Biochemist: The target is a bacterial Rrf2 family transcriptional regulator: MISQKAKYALRALVALTKIPAGESLMISEISRGQAIPKKFLEQILLELKRAGIVMSRRGRLGGYVLLRAPEQVTFGEVLRLIDGPIAPLPCLSKIAYRRCVDCAEESSCEIRHVFARVTIATREVLDRTTLADAVVANDVLV

The starting minibinder is: MSEALIRYKDRLWAQVDRIEAELKRRNPGFDQFELVDRNFRRFEALMGQVEAAIEPDYDILGVDLEALSTEELEELFIEVMGRAARIEQRMQ

Backbone model:
């Protein structure tokens, strides 16, 4: 459901959320700290940079920082950037709608109705959860 | 970590790049993350092998990539990448 690429992207962003103001993380530091192969991280950080979520710095203090405040970046927007629409069934995607291969009637499909509720709940949580929230939530079992 | 092992890791990553280039030549839509997702259990197992000493295998660096089927290239990509990532993570 959530791709490994999206998991790595979110772990990298959380790592960047935790650094002190004025500091940055080099790609090797993110790779080591989050156990993400550098080859994957190179492509992920490029995509995040193109989307305006991170920026790179040059020179002795080179590395990556968040370009947007961590309170303004949601898990939902990052997942949509990396994986596209958040929909467990193709017929539940608003952007990339597809009929399931074996679907006879969407309006009467019992599993579609259940997964529609799951999708709504999932989107609500992800769209309300920021990078800043994730750092706080990781310290408690809630 | 020995200097020889660091050079081996760098050659493994270079081989990953060569395999990826050939896969993209055959299919411009090739996406390494989609391949990793399909093969994640194998990739994770290769990367997480901590029990054995890392002994370089130079045969995988000399493979004639054009002679391999696309399926064989994909298998080799995961194998080489998993080994490279394992060494990389152990060094850090």
């Amino acid at each position: 459901m959530i791709s490994q690429k999206a998991k790595y992207a979110l772990r990298a962003l959380v790592a960047l959320t935790k650094i002190p103001a004025g500091e940055s993380l080099m790609i090797s530091e993110i790779s080591r700290g989050q156990a993400i192969p550098k080859k994957f991280l190179e492509q992920i950080l490029l995509e995040l940079k193109r989307a305006g979520i991170v920026m790179s710095r040059r020179g002795r203090l080179g590395g990556y920082v968040l370009l947007r405040a961590p309170e303004q970046v949601t898990f939902g927007e990052v997942l949509r950037l990396i994986d596209g629409p958040i929909a467990p069934l193709p017929c539940l995607s608003k952007i990339a709608y597809r009929r399931c291969v074996d679907c006879a009637e969407e309006s009467s499909c019992e599993i579609r109705h259940v997964f529609a509720r799951v999708t709504i709940a999932t989107r609500e949580v992800l769209d309300r959860t920021t990078l800043a929230d994730a750092v706080v939530a990781n310290d408690v079992l809630v | 970590m020995s200097e020889a092992l660091i050079r081996y890791k760098d050659r493994l990553w270079a081989q990953v790049d060569r395999i990826e280039a050939e896969l993209k030549r055959r299919n411009p839509g090739f996406d390494q993350f989609e391949l990793v997702d399909r093969n994640f259990r194998r990739f994770e197992a290769l990367m997480g092998q901590v029990e054995a000493a890392i002994e370089p295998d130079y045969d995988i660096l000399g493979v004639d990539l054009e002679a391999l089927s696309t399926e064989e290239l994909e298998e080799l990509f995961i194998e080489v990448m998993g080994r490279a990532a394992r060494i990389e993570q152990r060094m850090q």

Structural biologist: Every structure and binding outcome here is a computational prediction, not an assay result.

Biochemist: On the binder's helix 1, D17 forms a salt bridge with target K39. I claim D17W binds about as well as the starting design. True or false?

Structural biologist: True, as predicted, so the start remains the incumbent. Tryptophan rests against target K39, and binder Q32 gains a hydrogen bond to that lysine, perhaps offsetting the lost charge pair.

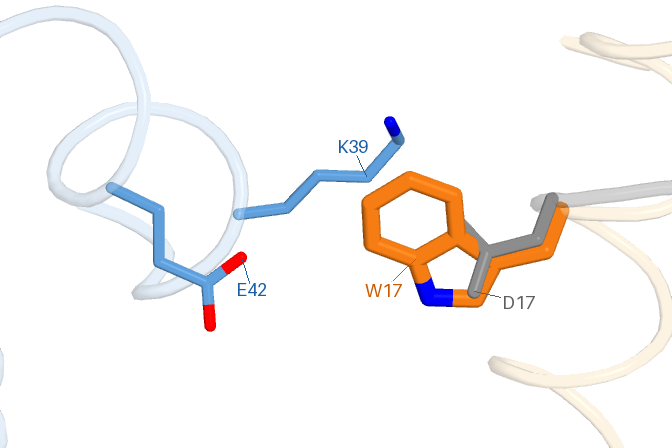
D17W beside target K39 and E42, with the old side chain gray, the new one orange and target residues blue. Each close-up shows one of several predicted models, with close polar atoms joined by dashes; the discussion ignores those that don't recur across predictions.

Biochemist: The binder's terminal Q92 hydrogen-bonds to target S31 and touches target R32. Is binding gained or reduced with Q92T?

Structural biologist: Neither; predicted binding is about unchanged. Threonine loses the hydrogen bond and only grazes target R32, suggesting these contacts contribute little.

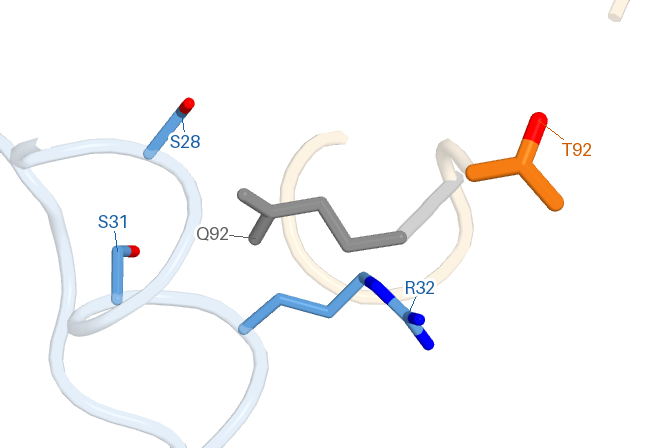
Q92T near target S28, S31 and R32.

Biochemist: On helix 2, binder D37 touches target S3 and hydrogen-bonds to the backbone of target Q4. In which direction does D37L push binding?

Structural biologist: Sharply downward, the prediction says. No reliable bound arrangement emerges, but leucine's side chain cannot accept that hydrogen bond, which may be why.

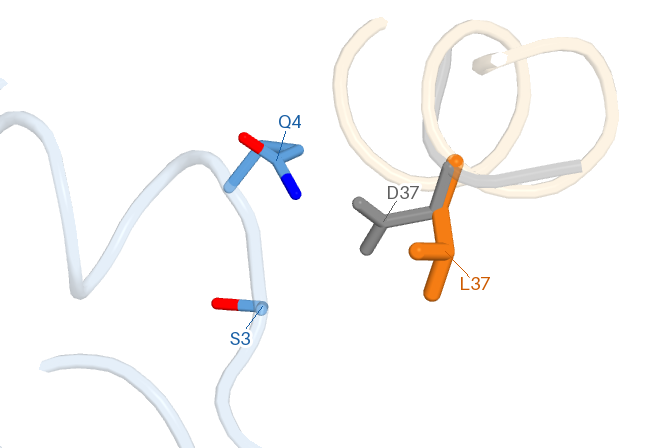
D37L overlaid on the earlier pose, with target S3 and Q4.

Biochemist: Would Q92S, replacing that glutamine beside target S31 and R32, hurt the binder's grip?

Structural biologist: No, binding is expected to hold steady. Serine touches target R32 without bonding to target S31, so that bond again looks dispensable. Glutamine stays.

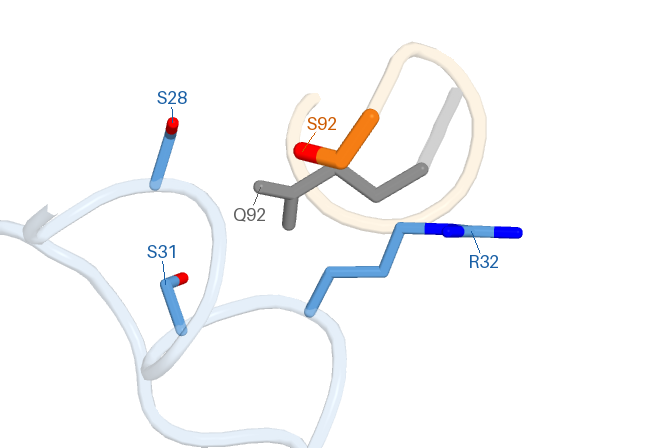
Q92S near target S28, S31 and R32.

Biochemist: Binder F33, on helix 2, nestles among target K5, F40, Q43 and I44. Would you expect F33Y to loosen the hold?

Structural biologist: Yes, the modelled hold loosens. The variant's placement is uncertain, but this largely nonpolar pocket may accommodate an added hydroxyl poorly.

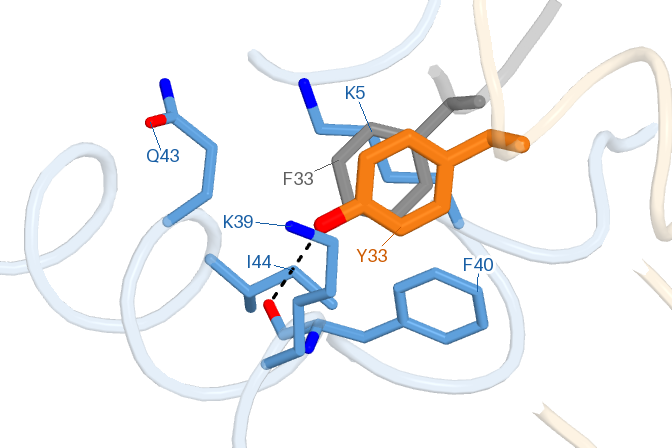
F33Y among target K5, K39, F40, Q43 and I44.

Biochemist: D17K+F33Q alters both the salt bridge to target K39 and the ring in that pocket. Is it true, as my colleague thinks, that it binds more poorly than the incumbent?

Structural biologist: Yes, far more poorly by prediction, with no dependable pose. Charge repulsion and lost aromatic packing are both plausible, and this trial cannot separate them.

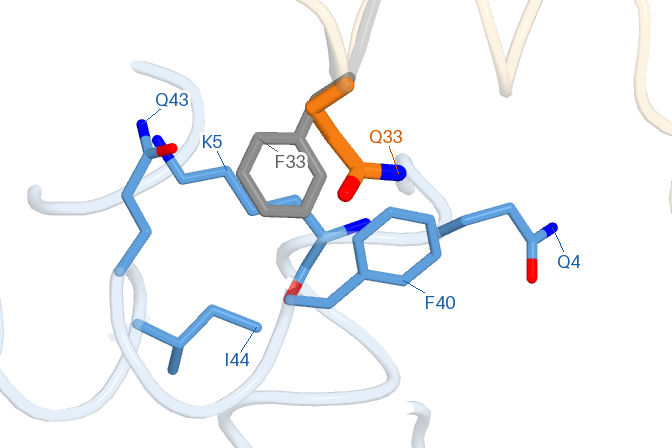
F33Q overlaid on the earlier pose, with target Q4, K5, F40, Q43 and I44.

Biochemist: Binder K9, on helix 1, has no consistent target contact. I claim K9Y and the incumbent bind about equally. True or false?

Structural biologist: False; K9Y is predicted to bind better and becomes the incumbent. Tyrosine makes no consistent contact either, so the interface doesn't explain the gain.

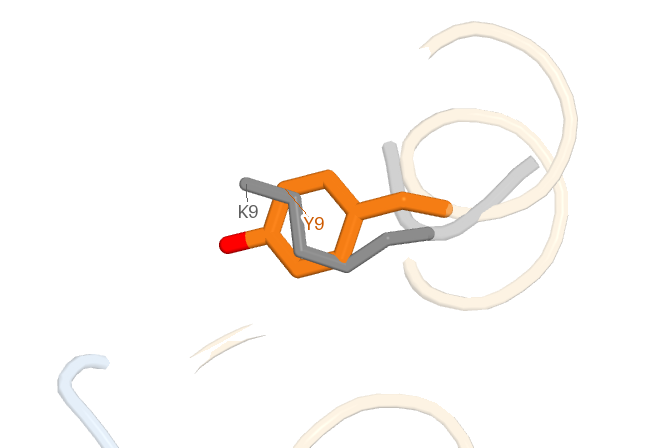
K9Y, with no target residue close enough to draw.

Biochemist: Is binding gained or reduced with F33E, replacing the ring that lies against target K5, F40, Q43 and I44?

Structural biologist: Greatly reduced, as computed. The new contacts are unclear, but burying a negative charge among nonpolar groups is probably costly.

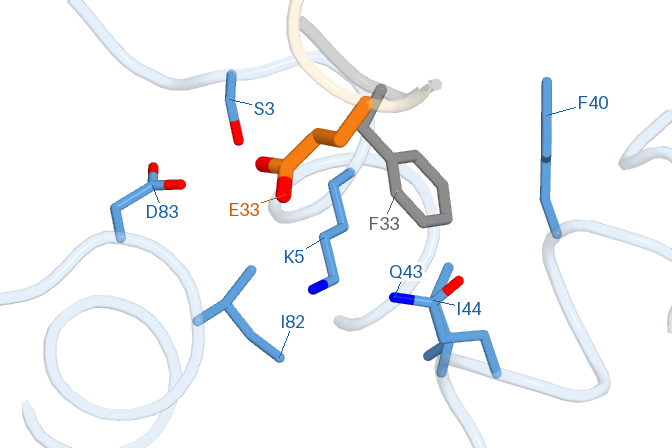
F33E overlaid on the earlier pose, with target S3, K5, F40, Q43, I44, I82 and D83.

Biochemist: Binder E20, on helix 1, forms a salt bridge with target K39, while binder A85, on helix 3, meets target P37. Which way does E20R+A85V push binding?

Structural biologist: Steeply downward in the prediction, leaving no trustworthy pose. Arginine may repel the lysine, valine may crowd the proline, or both.

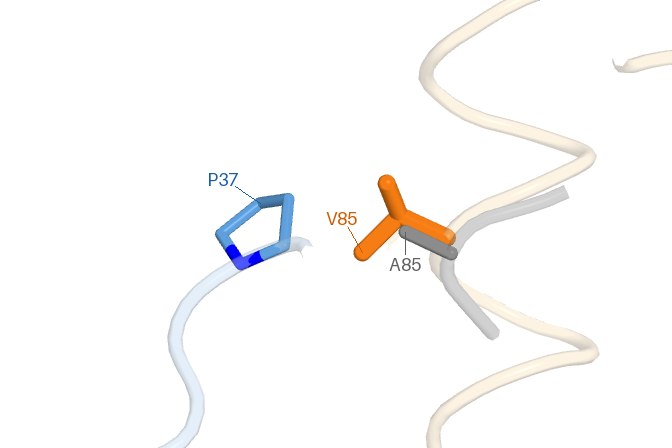
A85V beside target P37.

Biochemist: On helix 2, binder D37 touches target S3 and Q4, bonding to the latter's backbone, and the binder's own F40 also touches target Q4. Would D37H+F40S hurt the grip?

Structural biologist: Yes, predicted binding weakens severely, and the complex is poorly defined. Losing aspartate's hydrogen bond would fit the D37L result, though removing the ring could also matter.

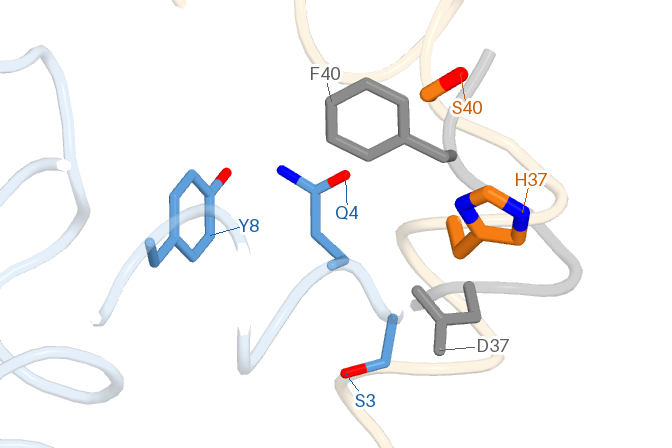
D37H+F40S near target S3, Q4 and Y8.

Biochemist: Binder Q32, on helix 2, leans on target F40 and hydrogen-bonds to target Q43. Would you expect Q32M to loosen the hold?

Structural biologist: No, the modelled hold tightens greatly, and Q32M joins K9Y in the incumbent. Methionine lies against target K39 and F40. The hydrogen bond goes, as does a contact between binder M81 and target K39, but a flexible nonpolar chain probably suits the aromatic ring and lysine's hydrocarbon stem better than an amide does.

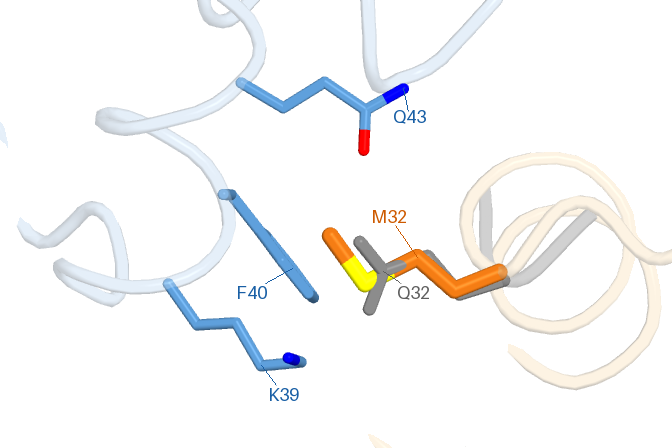
Q32M beside target K39, F40 and Q43.

Biochemist: Binder I60 sits in a loop without lasting target contact. My colleague thinks I60L binds more poorly than the incumbent. What is your opinion?

Structural biologist: The prediction agrees with your colleague. Leucine also lacks a lasting partner on the target, so the contacts offer no explanation.

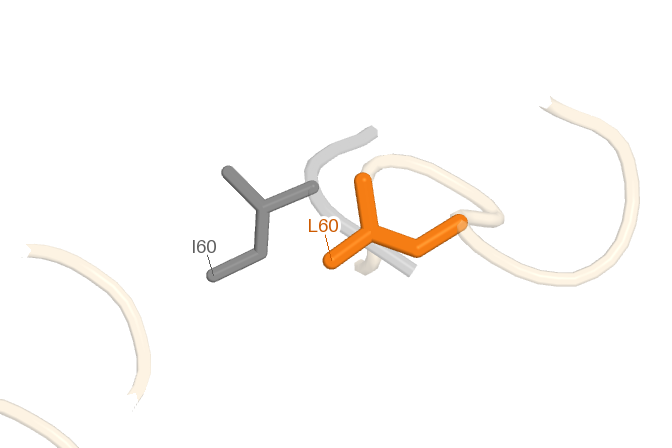
I60L, with the old binder overlaid on the new pose and no target residue close enough to draw.

Biochemist: F33N replaces the ring nestled among target K5, F40, Q43 and I44. I claim it matches the incumbent. True or false?

Structural biologist: False; computed binding is far worse. Asparagine touches target K5 and hydrogen-bonds to target Q43, and binder M47 picks up target P37. Apparently none of that replaces the packing against target F40 and I44.

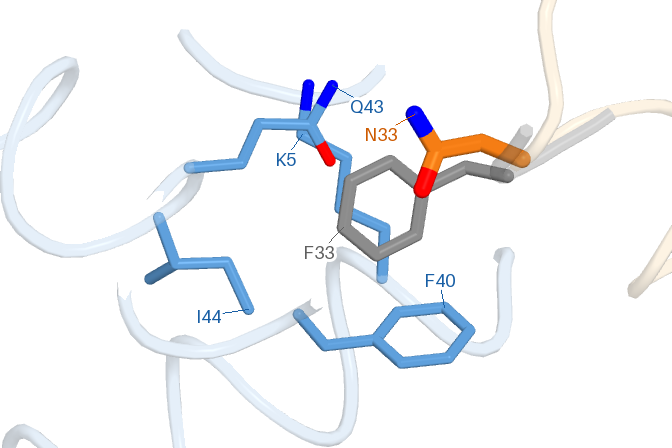
F33N among target K5, F40, Q43 and I44.

Biochemist: Binder V16, on helix 1, touches target K39, and binder A85 meets target P37. Is binding gained or reduced with V16A+A85G?

Structural biologist: Much reduced, as modelled. Alanine only brushes the lysine, glycine loses the proline, and binder D37 loses target S3. Binder W13 gains packing against target P37 and K38, as does binder E20 against target K39. Either truncation may leave a gap, and glycine may also destabilize its helix.

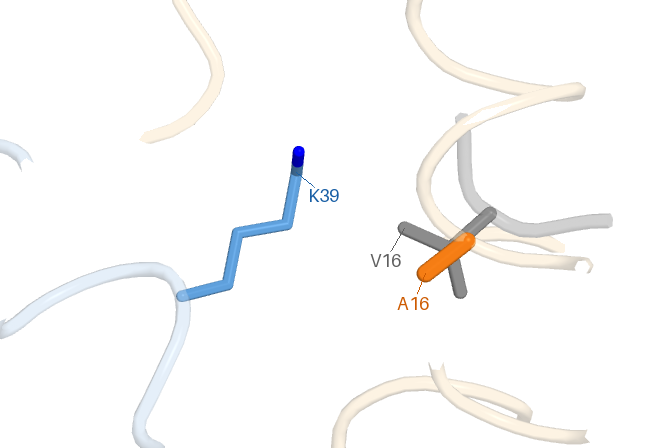
V16A beside target K39.

Biochemist: Binder M32 lies against target K39 and F40, while binder G82, on helix 3, has no regular target contact. In which direction does M32Q+G82E push binding?

Structural biologist: Far downward by prediction, with no reliable placement. Undoing Q32M could account for that alone, so the effect of G82E is unknown.

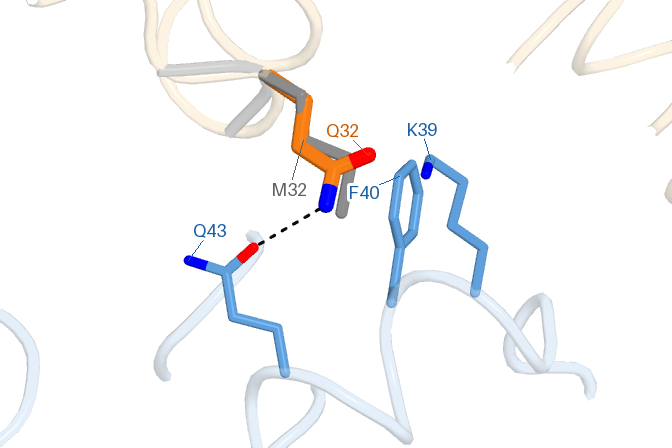
M32Q beside target K39, F40 and Q43.

Biochemist: Binder V16 touches target K39, and binder E88, on helix 3, touches target K38 and hydrogen-bonds to its backbone. Would V16E+E88D hurt the grip?

Structural biologist: Yes, the predicted loss is large. Both replacements keep those contacts, while binder W13 gains target K38 and binder D37 loses target S3. These small shifts don't explain the drop, and neither mutation can be singled out.

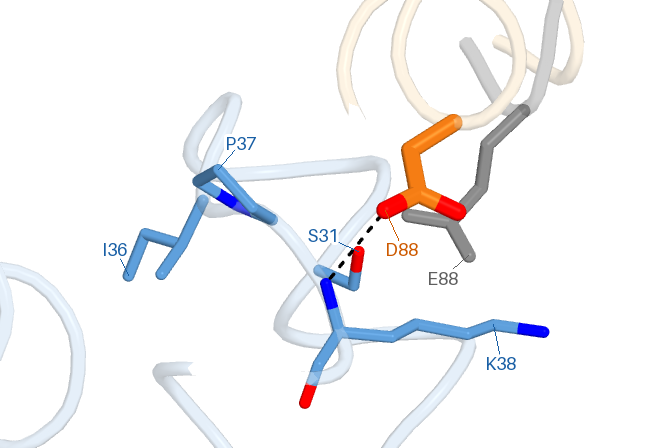
E88D near target S31, I36, P37 and K38.

Biochemist: Binder W13, on helix 1, rests on target K39, and binder V36, on helix 2, rests on target F40. Would you expect W13Y+V36L to loosen the hold?

Structural biologist: No, the computed hold tightens, and both mutations are kept. Tyrosine still touches target K39 and adds hydrogen bonds to the backbone of target K38 and K39. Leucine reaches target Q4 and Y8 as well as target F40. Binder M32 gains target Q43 and binder M81 regains target K39, while binder Q92 loses target R32. The new bonds, the broader packing or both may be responsible.

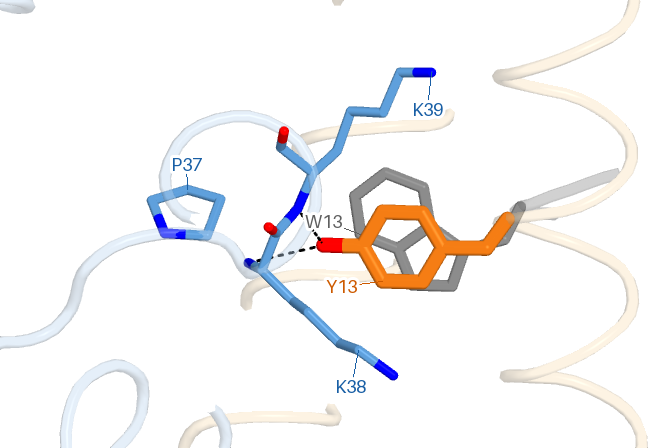
W13Y beside target P37, K38 and K39.

Biochemist: Which design is best overall?

Structural biologist: K9Y+W13Y+Q32M+V36L, which has a confidently modelled interface and is predicted to bind far better than the start: MSEALIRYYDRLYAQVDRIEAELKRRNPGFDMFELLDRNFRRFEALMGQVEAAIEPDYDILGVDLEALSTEELEELFIEVMGRAARIEQRMQ

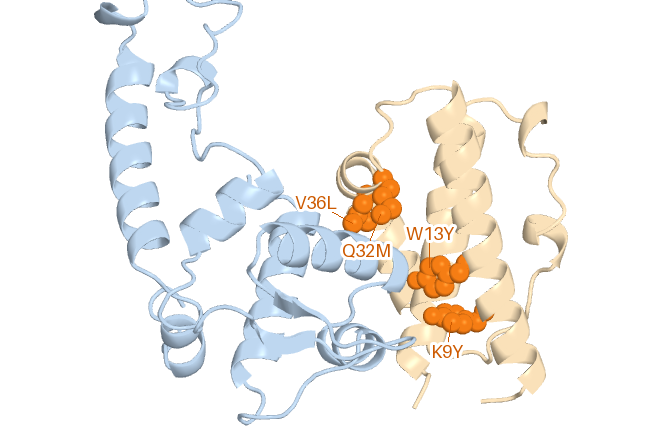
The final complex, with the target pale blue, the binder pale orange and side chains that differ from the start as orange spheres.

Biochemist: What does this target want from a binder?

Structural biologist: The predictions favor nonpolar packing around target F40, with phenylalanine at binder position 33 and methionine at 32, joined by binder L36, F43, F77 and M81. They also favor polar groups that meet the target's backbone: binder D37 at target Q4, binder E88 at target K38, and binder Y13 at target K38 and K39. The benefit of Y13 and L36 is seen only as a pair.

Binder V16, D17 and E20 surround target K39, and the small binder A85 fits against target P37. Binder position 17 tolerates tryptophan, and 92 tolerates serine or threonine. The preferences for binder Y9 and I60 remain unexplained.

The predictions argue against adding polarity or charge at binder position 33, or giving up aspartate at 37. They also disfavor the mutations tried at binder positions 16, 20, 40, 85 and 88, though that evidence comes only from paired changes.